Residue Changes in a Nanobody Against a Streptomycetaceae SseB Family Protein

The target was an SseB family protein from Streptomycetaceae, possibly one domain of a longer chain, and the binder was a nanobody of 113 residues. All structures and outcomes described here were computed, not measured in the laboratory, with each predicted complex judged at its binding interface. Residues are numbered sequentially along each chain shown, not by an antibody numbering scheme.

Target sequence: MLGDFRRTAVLVPFDEHDSLWTADFGGVRWICAFSDEAALADFARARGEAGRVRTYRTVLGARLLDVMVPMLPGPAGVALDAGADGGMLFPPVAGIVPDAVAVDLGGSR

Starting nanobody sequence: QVQLQESGGGLVQPGGSLRLSCAASGTISSTSALGWYRQAPGKERELVASIIGDSYTDYAESVEGRFTISRDNVKNTLYLQMNSLKPEDTAMYYCRDFLRMSWGQGTQVTVSS

Predicted structure:
């Protein structure tokens, strides 16, 4: 799954301030990414935030994990297709994100 | 999809303890993000504890050191151990799966003498 995600182009929405559309949960900032426009639209509608999406860009999963996650302050990961049955998380751990921005899943805090 | 059912709430004296349970109807993924929220009357829901994967936990400052979130992957159950309870912990407690945006029905915790 990780290797397939890294080689897959996904949609990444930006808000009205040209910032990455993120959600905070569990002390982690999650970049919202979507496999297609339908998944993006479904998520935005379910959250009542359809009007907040200004645009989106197509980005490789590897670029999200290796470049865009490290640009965010604090621990960050990627949430793929949130709200959908096939959705999954790429948490900020070693082996998923660069070590410099990874956090320890083994009992931190 | 996964449905969540809270239990374990009740009336307890200040300083007491309760353990809340959240039973999932299906398998919870090892990469899931789960949390406990609470809502006091007239207030917004607030996240008090979360767990990502098996052991990456985070707590609101107001409960840190007193509450412990955990999960049992065999039973597909999320727990909240609440110790040293205070009257301000009185609220309806809910569990939630971050990815699925699911809410349980809630379980009432009342801390009063």
């Amino acid at each position: 799954m990780l290797g397939d995600f890294r080689r897959t182009a996904v949609l990444v929405p930006f808000d009205e301030h040209d910032s990455l559309w993120t959600a905070d949960f569990g002390g982690v900032r999650w970049i919202c990414a979507f496999s297609d426009e339908a998944a993006l639209a479904d998520f935005a509608r379910a959250r009542g935030e359809a009007g907040r999406v200004r645009t989106y860009r197509t980005v490789l999963g590897a670029r999200l994990l290796d470049v865009m996650v490290p640009m965010l302050p604090g621990p960050a990961g990627v949430a793929l297709d949130a709200g959908a049955d096939g959705g999954m998380l790429f948490p900020p751990v070693a082996g998923i994100v660069p070590d410099a921005v990874a956090v320890d899943l083994g009992g931190s805090r | 999809q996964v449905q969540l059912q809270e239990s374990g709430g009740g009336l307890v004296q200040p300083g007491g303890s309760l353990r809340l349970s959240c039973a999932a109807s299906g398998t919870i993924s090892s990469t899931s993000a789960l949390g406990w929220y609470r809502q006091a009357p007239g207030k917004e829901r607030e996240l008090v504890a979360s767990i990502i994967g098996d052991s990456y936990t985070d707590y609101a400052e107001s409960v840190e050191g007193r509450f412990t979130i955990s999960r049992d992957n065999v039973k597909n159950t999320l727990y909240l151990q609440m110790n040293s309870l205070k009257p301000e912990d009185t609220a309806m407690y809910y569990c939630r799966d971050f990815l699925r945006m699911s809410w349980g029905q809630g379980t009432q915790v009342t801390v009063s003498s």

The modelled site on the target combined a greasy strand surface with surrounding loops. Phe25, Val28, Trp30, Met88 and Leu89 of the target lay in strands, Phe43 and Arg47 in a helix, and Gly26, Ala82 to Asp85, Gly87 and Leu105 in loops. In the starting design, the nanobody's Ala33, Tyr37, Leu47 and Ser50 all sat against target Phe25. From CDR2, Ile52 covered Gly26, Val28 and Trp30, Tyr56 paired backbone to backbone with Leu105, the Ser55 side chain hydrogen-bonded to the backbone of Leu105, and Asp58 rested on Gly26. From CDR3, Phe98 lay among Ala23, Phe25, Trp30 and Leu89, while Leu99 contacted Ala82, Gly87, Met88 and Leu89 and paired through its backbone with Gly83. The Arg100 side chain hydrogen-bonded to the backbone of Ala84, and Met101 met Phe43 and Arg47. Each step below was compared with the best design so far, called the reference.

Step 1 combined p.Leu34Val in CDR1 with p.Tyr56Phe in CDR2. The pair was predicted to be neutral, and the reference was kept. Residue 34 had only slight contact with target Phe25 in either form. Tyr56 had touched Val28, Val103 and Leu105 of the target; Phe56 kept only Leu105, and the backbone pairing there was no longer seen. Phenylalanine preserves the aromatic ring and loses only the hydroxyl, which may be why the change cost so little, although two small opposing effects could also have cancelled.

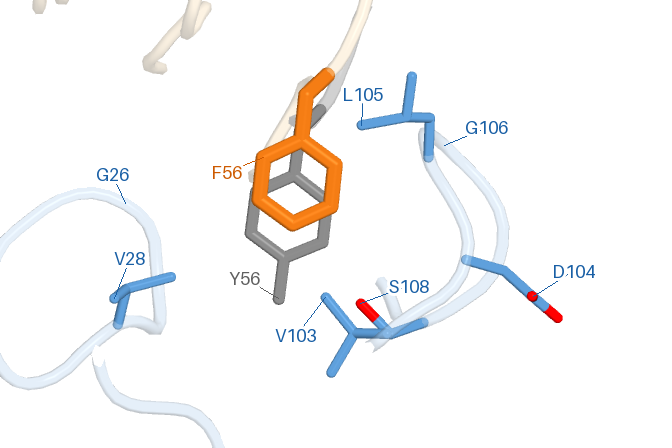
Close-up of p.Tyr56Phe, with the old side chain in gray, the new one in orange and target residues, including Val28, Val103 and Leu105, in blue. Only one of the repeated predictions is pictured each time, with dashes for its possible hydrogen bonds; the text goes by what most predictions agree on, which may be fewer bonds.

Step 2 joined p.Ala33Phe in CDR1 to p.Asp58Gly in CDR2. Together they gave a large predicted loss, so neither was carried forward. Ala33 had been a small residue against target Phe25, and Asp58 had touched Gly26. The model could not place the changed nanobody with confidence, so its new contacts are unknown. A bulky phenylalanine may have been too large for the space held by alanine, but this step alone could not separate the two mutations.

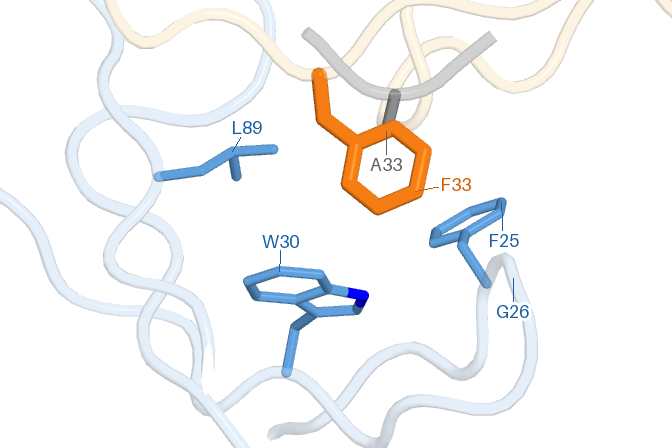
Close-up of p.Ala33Phe, with target residues Phe25, Gly26, Trp30 and Leu89.

Step 3 changed two neighbours in CDR3, p.Leu99Ile and p.Arg100Trp. The double mutant was a poorer predicted binder than the reference, which stayed in place. Leu99 had filled a nonpolar patch formed by Ala82, Gly87, Met88 and Leu89 of the target, and the Arg100 side chain had held the backbone of Ala84. No reliable placement emerged for the new residues. Isoleucine is as greasy as leucine but branched differently, and tryptophan is far bulkier than its neighbours' surroundings had held; either could have contributed.

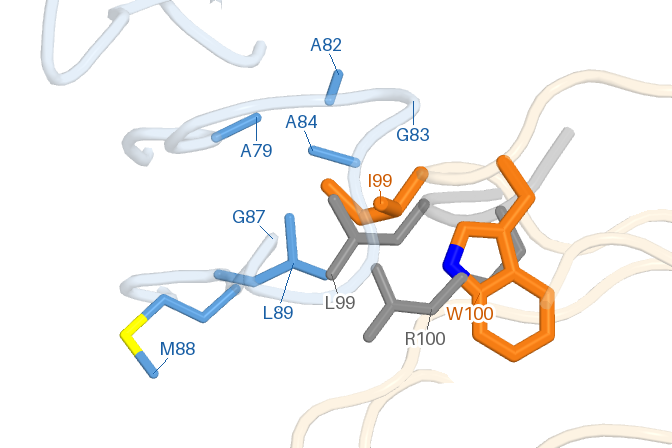
Close-up of p.Leu99Ile and p.Arg100Trp, with target residues including Ala82, Ala84, Met88 and Leu89.

Step 4 placed two basic residues in CDR2, p.Tyr56Arg and p.Asp58Lys. The combination was expected to hurt binding badly, and the reference did not change. Tyr56 had lain against Val28, Val103 and Leu105 of the target, and Asp58 against Gly26. The prediction gave no dependable position for either new side chain. One plausible reason is that arginine brought a charge to a spot where an aromatic ring had met nonpolar residues, though the pair was not separated here.

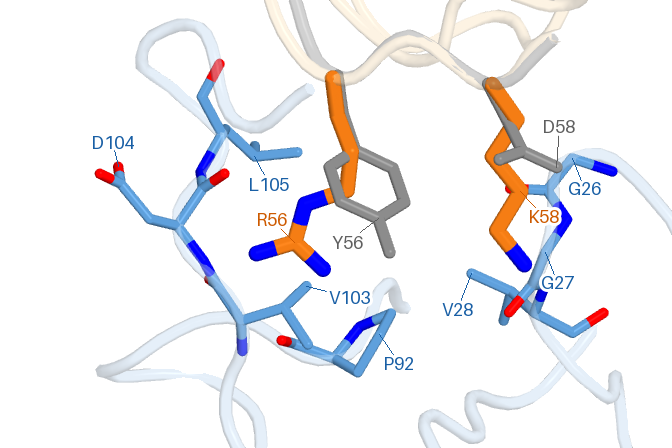
Close-up of p.Tyr56Arg and p.Asp58Lys laid onto the earlier design's pose, with target residues including Gly26, Val28, Val103 and Leu105.

Step 5 introduced two leucines, p.Thr31Leu in CDR1 and p.Ile52Leu in CDR2. The predicted result was level with the reference, so neither was adopted at this point. Thr31 had only grazed target Leu89, whereas Leu31 lay against Pro91. Residue 52 kept Trp30 and gained Leu105, but gave up Gly26 and Val28; elsewhere, the nanobody's Met101 gained Gly83. The exchange of one set of nonpolar contacts for another fits an even outcome, but it hides what each mutation did.

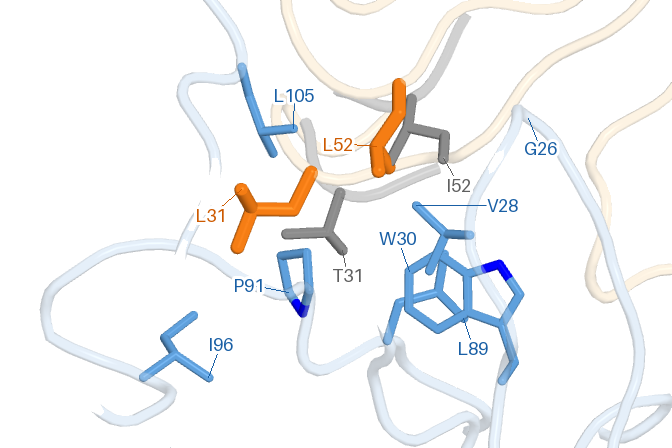
Close-up of p.Ile52Leu and p.Thr31Leu, with target residues including Val28, Trp30, Pro91 and Leu105.

Step 6 paired p.Ser32Tyr in CDR1 with p.Asp58Lys in CDR2. This was a clear predicted gain, and both mutations were carried forward into a new reference. Ser32 had made little contact with target Leu89; Tyr32 lay against both Leu89 and Pro91. Lys58 still rested on Gly26, as Asp58 had, while Tyr56 lost its contact with Val103. The larger aromatic surface at position 32 probably suited the nonpolar Leu89 and Pro91, but no single mutant showed how the gain was divided. The result also showed that Lys58 could be tolerated, at least beside Tyr32, which shifts suspicion for step 4 towards Arg56.

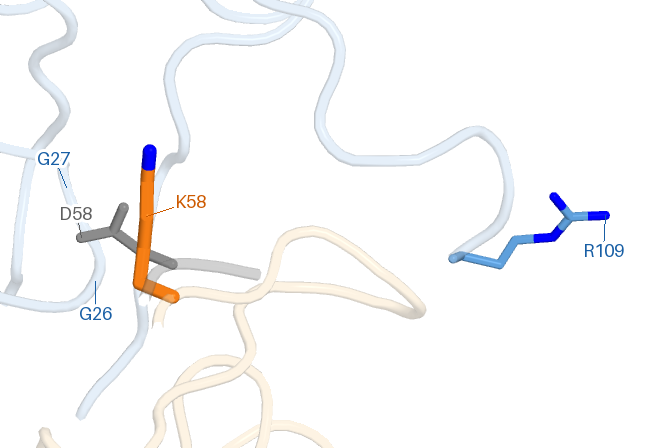
Close-up of p.Asp58Lys, with target residues Gly26, Gly27 and Arg109.

Step 7 tested p.Tyr32Ser, a return to the original residue, together with p.Leu99Asp. The pair was predicted to be strongly harmful, and the new reference was retained. It would have removed Tyr32 from Leu89 and Pro91 of the target, and Leu99 from Ala82, Gly87, Met88 and Leu89. The resulting complex could not be modelled with confidence. Aspartate would set a negative charge in a largely nonpolar patch, a likely source of trouble, though the loss of Tyr32 was mixed in with it.

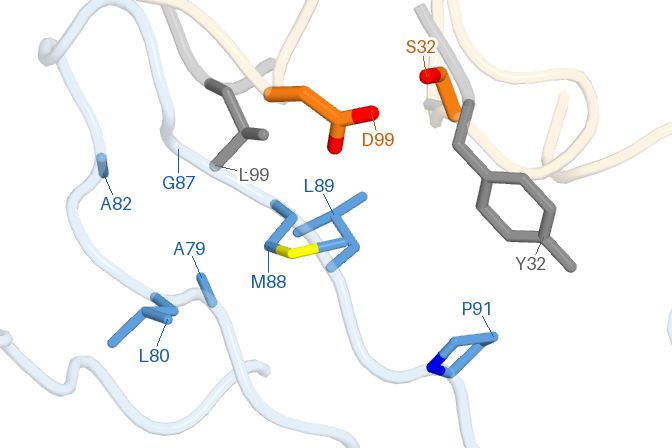
Close-up of p.Leu99Asp and p.Tyr32Ser laid onto the earlier design's pose, with target residues including Ala82, Met88, Leu89 and Pro91.

Step 8 brought p.Ser50Ile in CDR2 and p.Phe98Met in CDR3. The double mutant was expected to be a much weaker binder, and the reference stood. Ser50 had been a small neighbour of target Phe25, and Phe98 had contacted Ala23, Phe25, Trp30 and Leu89. The predicted placement was too uncertain to reveal replacement contacts. Extra bulk at 50 and the loss of an aromatic ring at 98 are both reasonable explanations, and this step did not choose between them.

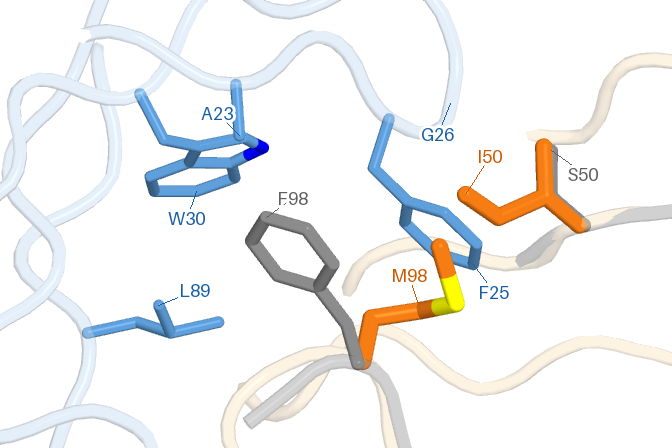
Close-up of p.Phe98Met and p.Ser50Ile laid onto the earlier design's pose, with target residues including Ala23, Phe25, Trp30 and Leu89.

Step 9 made one change, p.Arg100Leu in CDR3. It was predicted to be harmless but brought no improvement, so Arg100 remained. In the reference, the arginine side chain hydrogen-bonded to the backbone of Ala84 and Asp85 of the target; Leu100 made no lasting contact. The even result suggests that those hydrogen bonds added little to predicted binding.

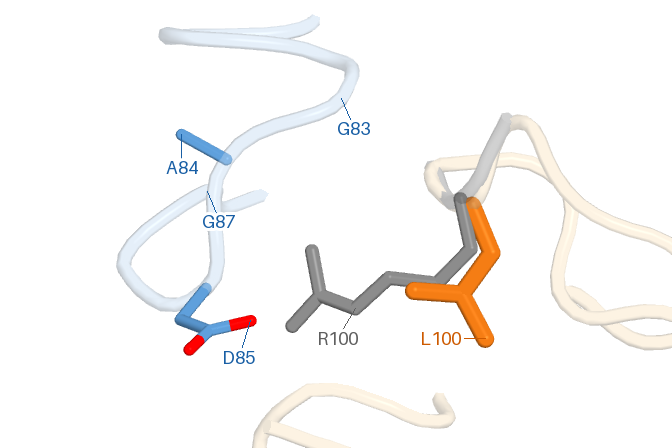
Close-up of p.Arg100Leu, with target residues Gly83, Ala84, Asp85 and Gly87.

Step 10 examined p.Leu99Tyr alone. A large predicted loss followed, and Leu99 was kept. The leucine had covered Ala82, Gly87, Met88 and Leu89 while its backbone paired with Gly83 of the target; with tyrosine, no trustworthy placement was found. Tyrosine is larger and carries a polar hydroxyl, so it may have fitted this nonpolar patch poorly. Here the harm could be assigned to position 99 itself.

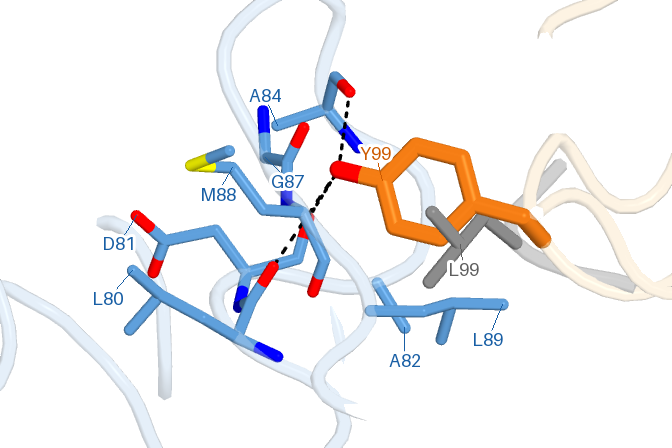
Close-up of p.Leu99Tyr, with target residues including Ala82, Gly87, Met88 and Leu89.

Step 11 returned to p.Ile52Leu, this time without a partner. It was a better predicted binder than the reference, and Leu52 was carried forward. Ile52 had touched Gly26 and Val28 of the target, whereas Leu52 reached Phe25, Gly26, Val28 and Trp30. Both side chains are nonpolar and similar in size, so the gain probably came from how leucine's shape spread over the surface. Step 5 had shown no such benefit, but there the change came with Leu31 and in the earlier background.

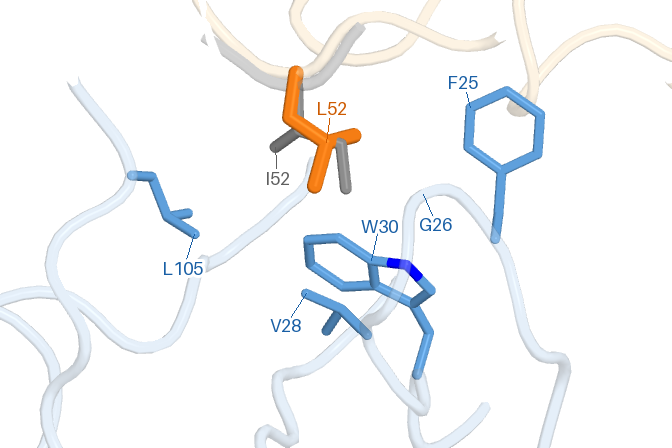
Close-up of p.Ile52Leu, with target residues Phe25, Gly26, Val28, Trp30 and Leu105.

Step 12 shortened a central CDR3 residue through p.Phe98Val. This was expected to hurt binding, and Phe98 was retained. The phenylalanine had met Ala23, Phe25, Trp30 and Leu89 of the target; Val98 kept only Phe25. A smaller side chain without a ring apparently left much of this greasy surface uncovered.

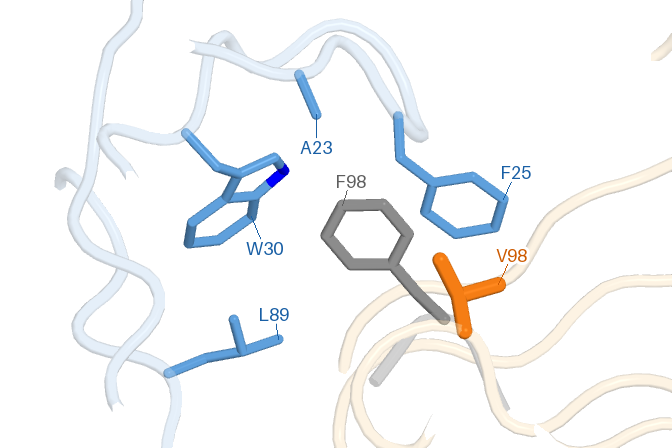
Close-up of p.Phe98Val, with target residues Ala23, Phe25, Trp30 and Leu89.

Step 13 altered CDR1 by p.Ala33Val. The mutation produced a large predicted loss, leaving the reference as it was. Ala33 had sat against target Phe25, and the valine version could not be placed with confidence. Valine is only modestly larger and equally nonpolar, so size is the likelier problem, and it could also have contributed to the failure of Phe33 in step 2.

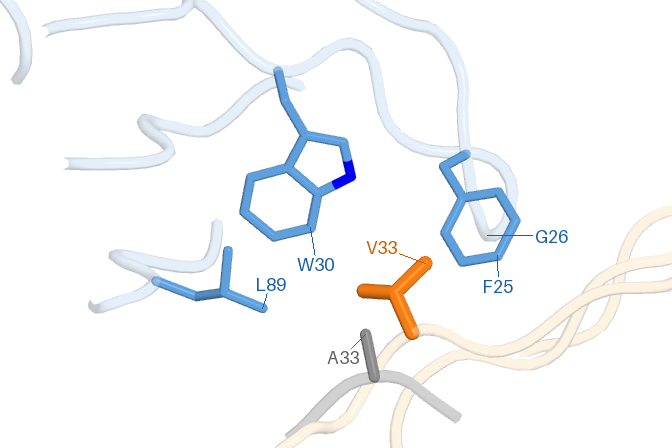
Close-up of p.Ala33Val, with target residues Phe25, Gly26, Trp30 and Leu89.

Step 14 combined p.Leu52Phe in CDR2 with p.Leu99Ile in CDR3. The pair was predicted to be severely harmful, and both leucines stayed. Leu52 had covered Phe25, Gly26, Val28 and Trp30 of the target, and Leu99 had covered Ala82, Gly87, Met88 and Leu89. No firm contacts could be read for the replacements. All the residues involved are nonpolar, so a mismatch of size or shape is more likely than one of polarity, but the shares were not resolved.

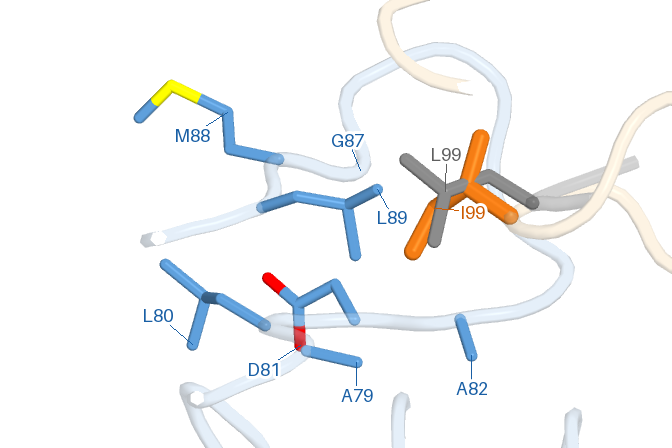
Close-up of p.Leu99Ile, with target residues including Ala82, Gly87, Met88 and Leu89.

Step 15 set p.Gly35Asp in CDR1 beside p.Tyr56Trp in CDR2. Together they made a poorer predicted binder, and neither was kept. Gly35 had hardly met target Phe25, while Asp35 lay against it. Trp56 kept Leu105, added Asp104, and its side chain hydrogen-bonded to the backbone of Gly26. Other hydrogen bonds also appeared, from Ser55 to Gly106 and from Arg100 to Gly87, but Leu47 lost Phe25, Phe98 lost Leu89, and Leu52 traded Gly26 for Leu105. A charged aspartate beside Phe25 may have disturbed the greasy centre, though the effect of Trp56 was not isolated.

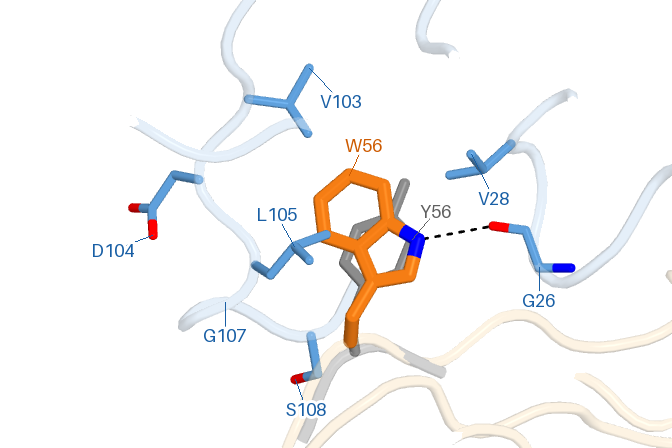
Close-up of p.Tyr56Trp, with target residues including Gly26, Val28, Asp104 and Leu105.

Step 16 enlarged a CDR2 residue through p.Ser55Trp. It was expected to be a weaker binder, so Ser55 remained. In the reference, the serine side chain hydrogen-bonded to the backbone of target Gly107; Trp55 lay against Gly106 instead. The large ring probably did not repay the loss of a small polar side chain suited to this loop.

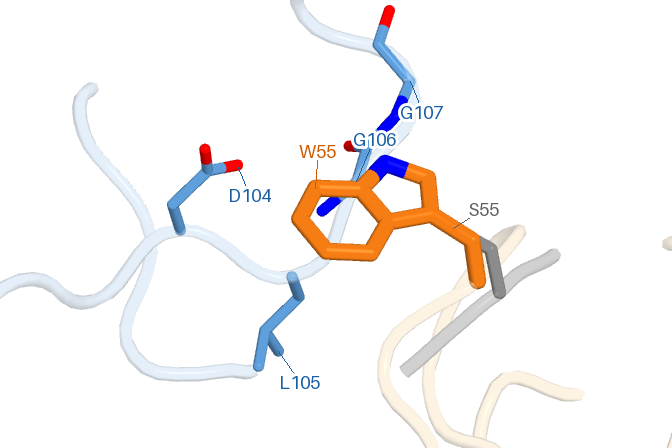
Close-up of p.Ser55Trp, with target residues Asp104, Leu105, Gly106 and Gly107.

Step 17 tried p.Leu52Phe on its own. It was predicted to be very harmful, and Leu52 was kept. The nanobody's pose shifted: Phe52 met Val28, Trp30, Leu89, Pro91 and Leu105 of the target, but lost Phe25 and Gly26. Ser50 gained a hydrogen bond to the backbone of Gly26, Tyr56 regained Val103, and Lys58 formed a salt bridge with Asp24. In exchange, Tyr32 lost Leu89 and Pro91, and Leu99 lost Gly87. The bulkier ring probably displaced neighbours that had fitted well, and the new contacts did not make up for it.

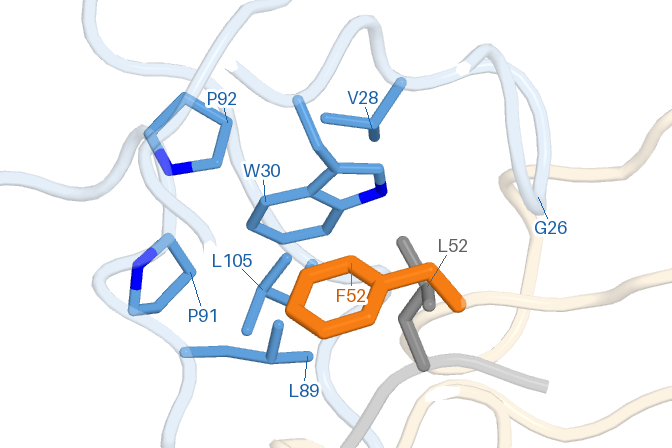
Close-up of p.Leu52Phe, with target residues including Val28, Trp30, Leu89, Pro91 and Leu105.

The best design overall was therefore the reference set at step 11, which carried p.Ser32Tyr, p.Asp58Lys and p.Ile52Leu. It was a far better predicted binder than the starting nanobody, although its modelled interface was only moderately confident.

Final nanobody sequence: QVQLQESGGGLVQPGGSLRLSCAASGTISSTYALGWYRQAPGKERELVASILGDSYTKYAESVEGRFTISRDNVKNTLYLQMNSLKPEDTAMYYCRDFLRMSWGQGTQVTVSS

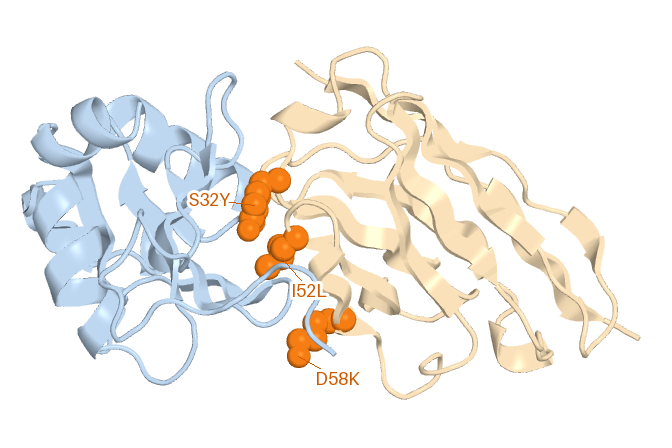
The whole final complex, with the target in pale blue, the nanobody in pale orange and the side chains that differ from the start as orange spheres.

Taken together, the predictions favoured a nonpolar nanobody core fitted closely to the target's Phe25, Trp30, Met88 and Leu89. Position 98 called for a broad aromatic side chain: valine alone was worse, and methionine failed in a pair. Position 99 called for leucine; tyrosine alone was strongly harmful, and isoleucine and aspartate appeared only in losing pairs. At position 52, leucine was favoured over isoleucine, while phenylalanine was too disruptive. Position 33 needed to stay as small as alanine, since even valine was poorly tolerated.

Around this core, the needs were less certain. Tyrosine at 32 offered a good partner for Leu89 and Pro91, and lysine at 58 was compatible with the gain, but their separate contributions remain unknown. Position 55 favoured a small polar serine near the backbone of the 105 to 107 loop over a bulky tryptophan. At position 56 an aromatic residue seemed suitable, with phenylalanine tolerated in a neutral pair, while arginine and tryptophan appeared only in losing ones. Position 100 was permissive towards leucine, though tryptophan there was tested only in a losing pair. The predictions thus advise against adding bulk where the fit is already close, against placing charge in the greasy centre, and against assuming that new contacts will repay the loss of well-fitted ones.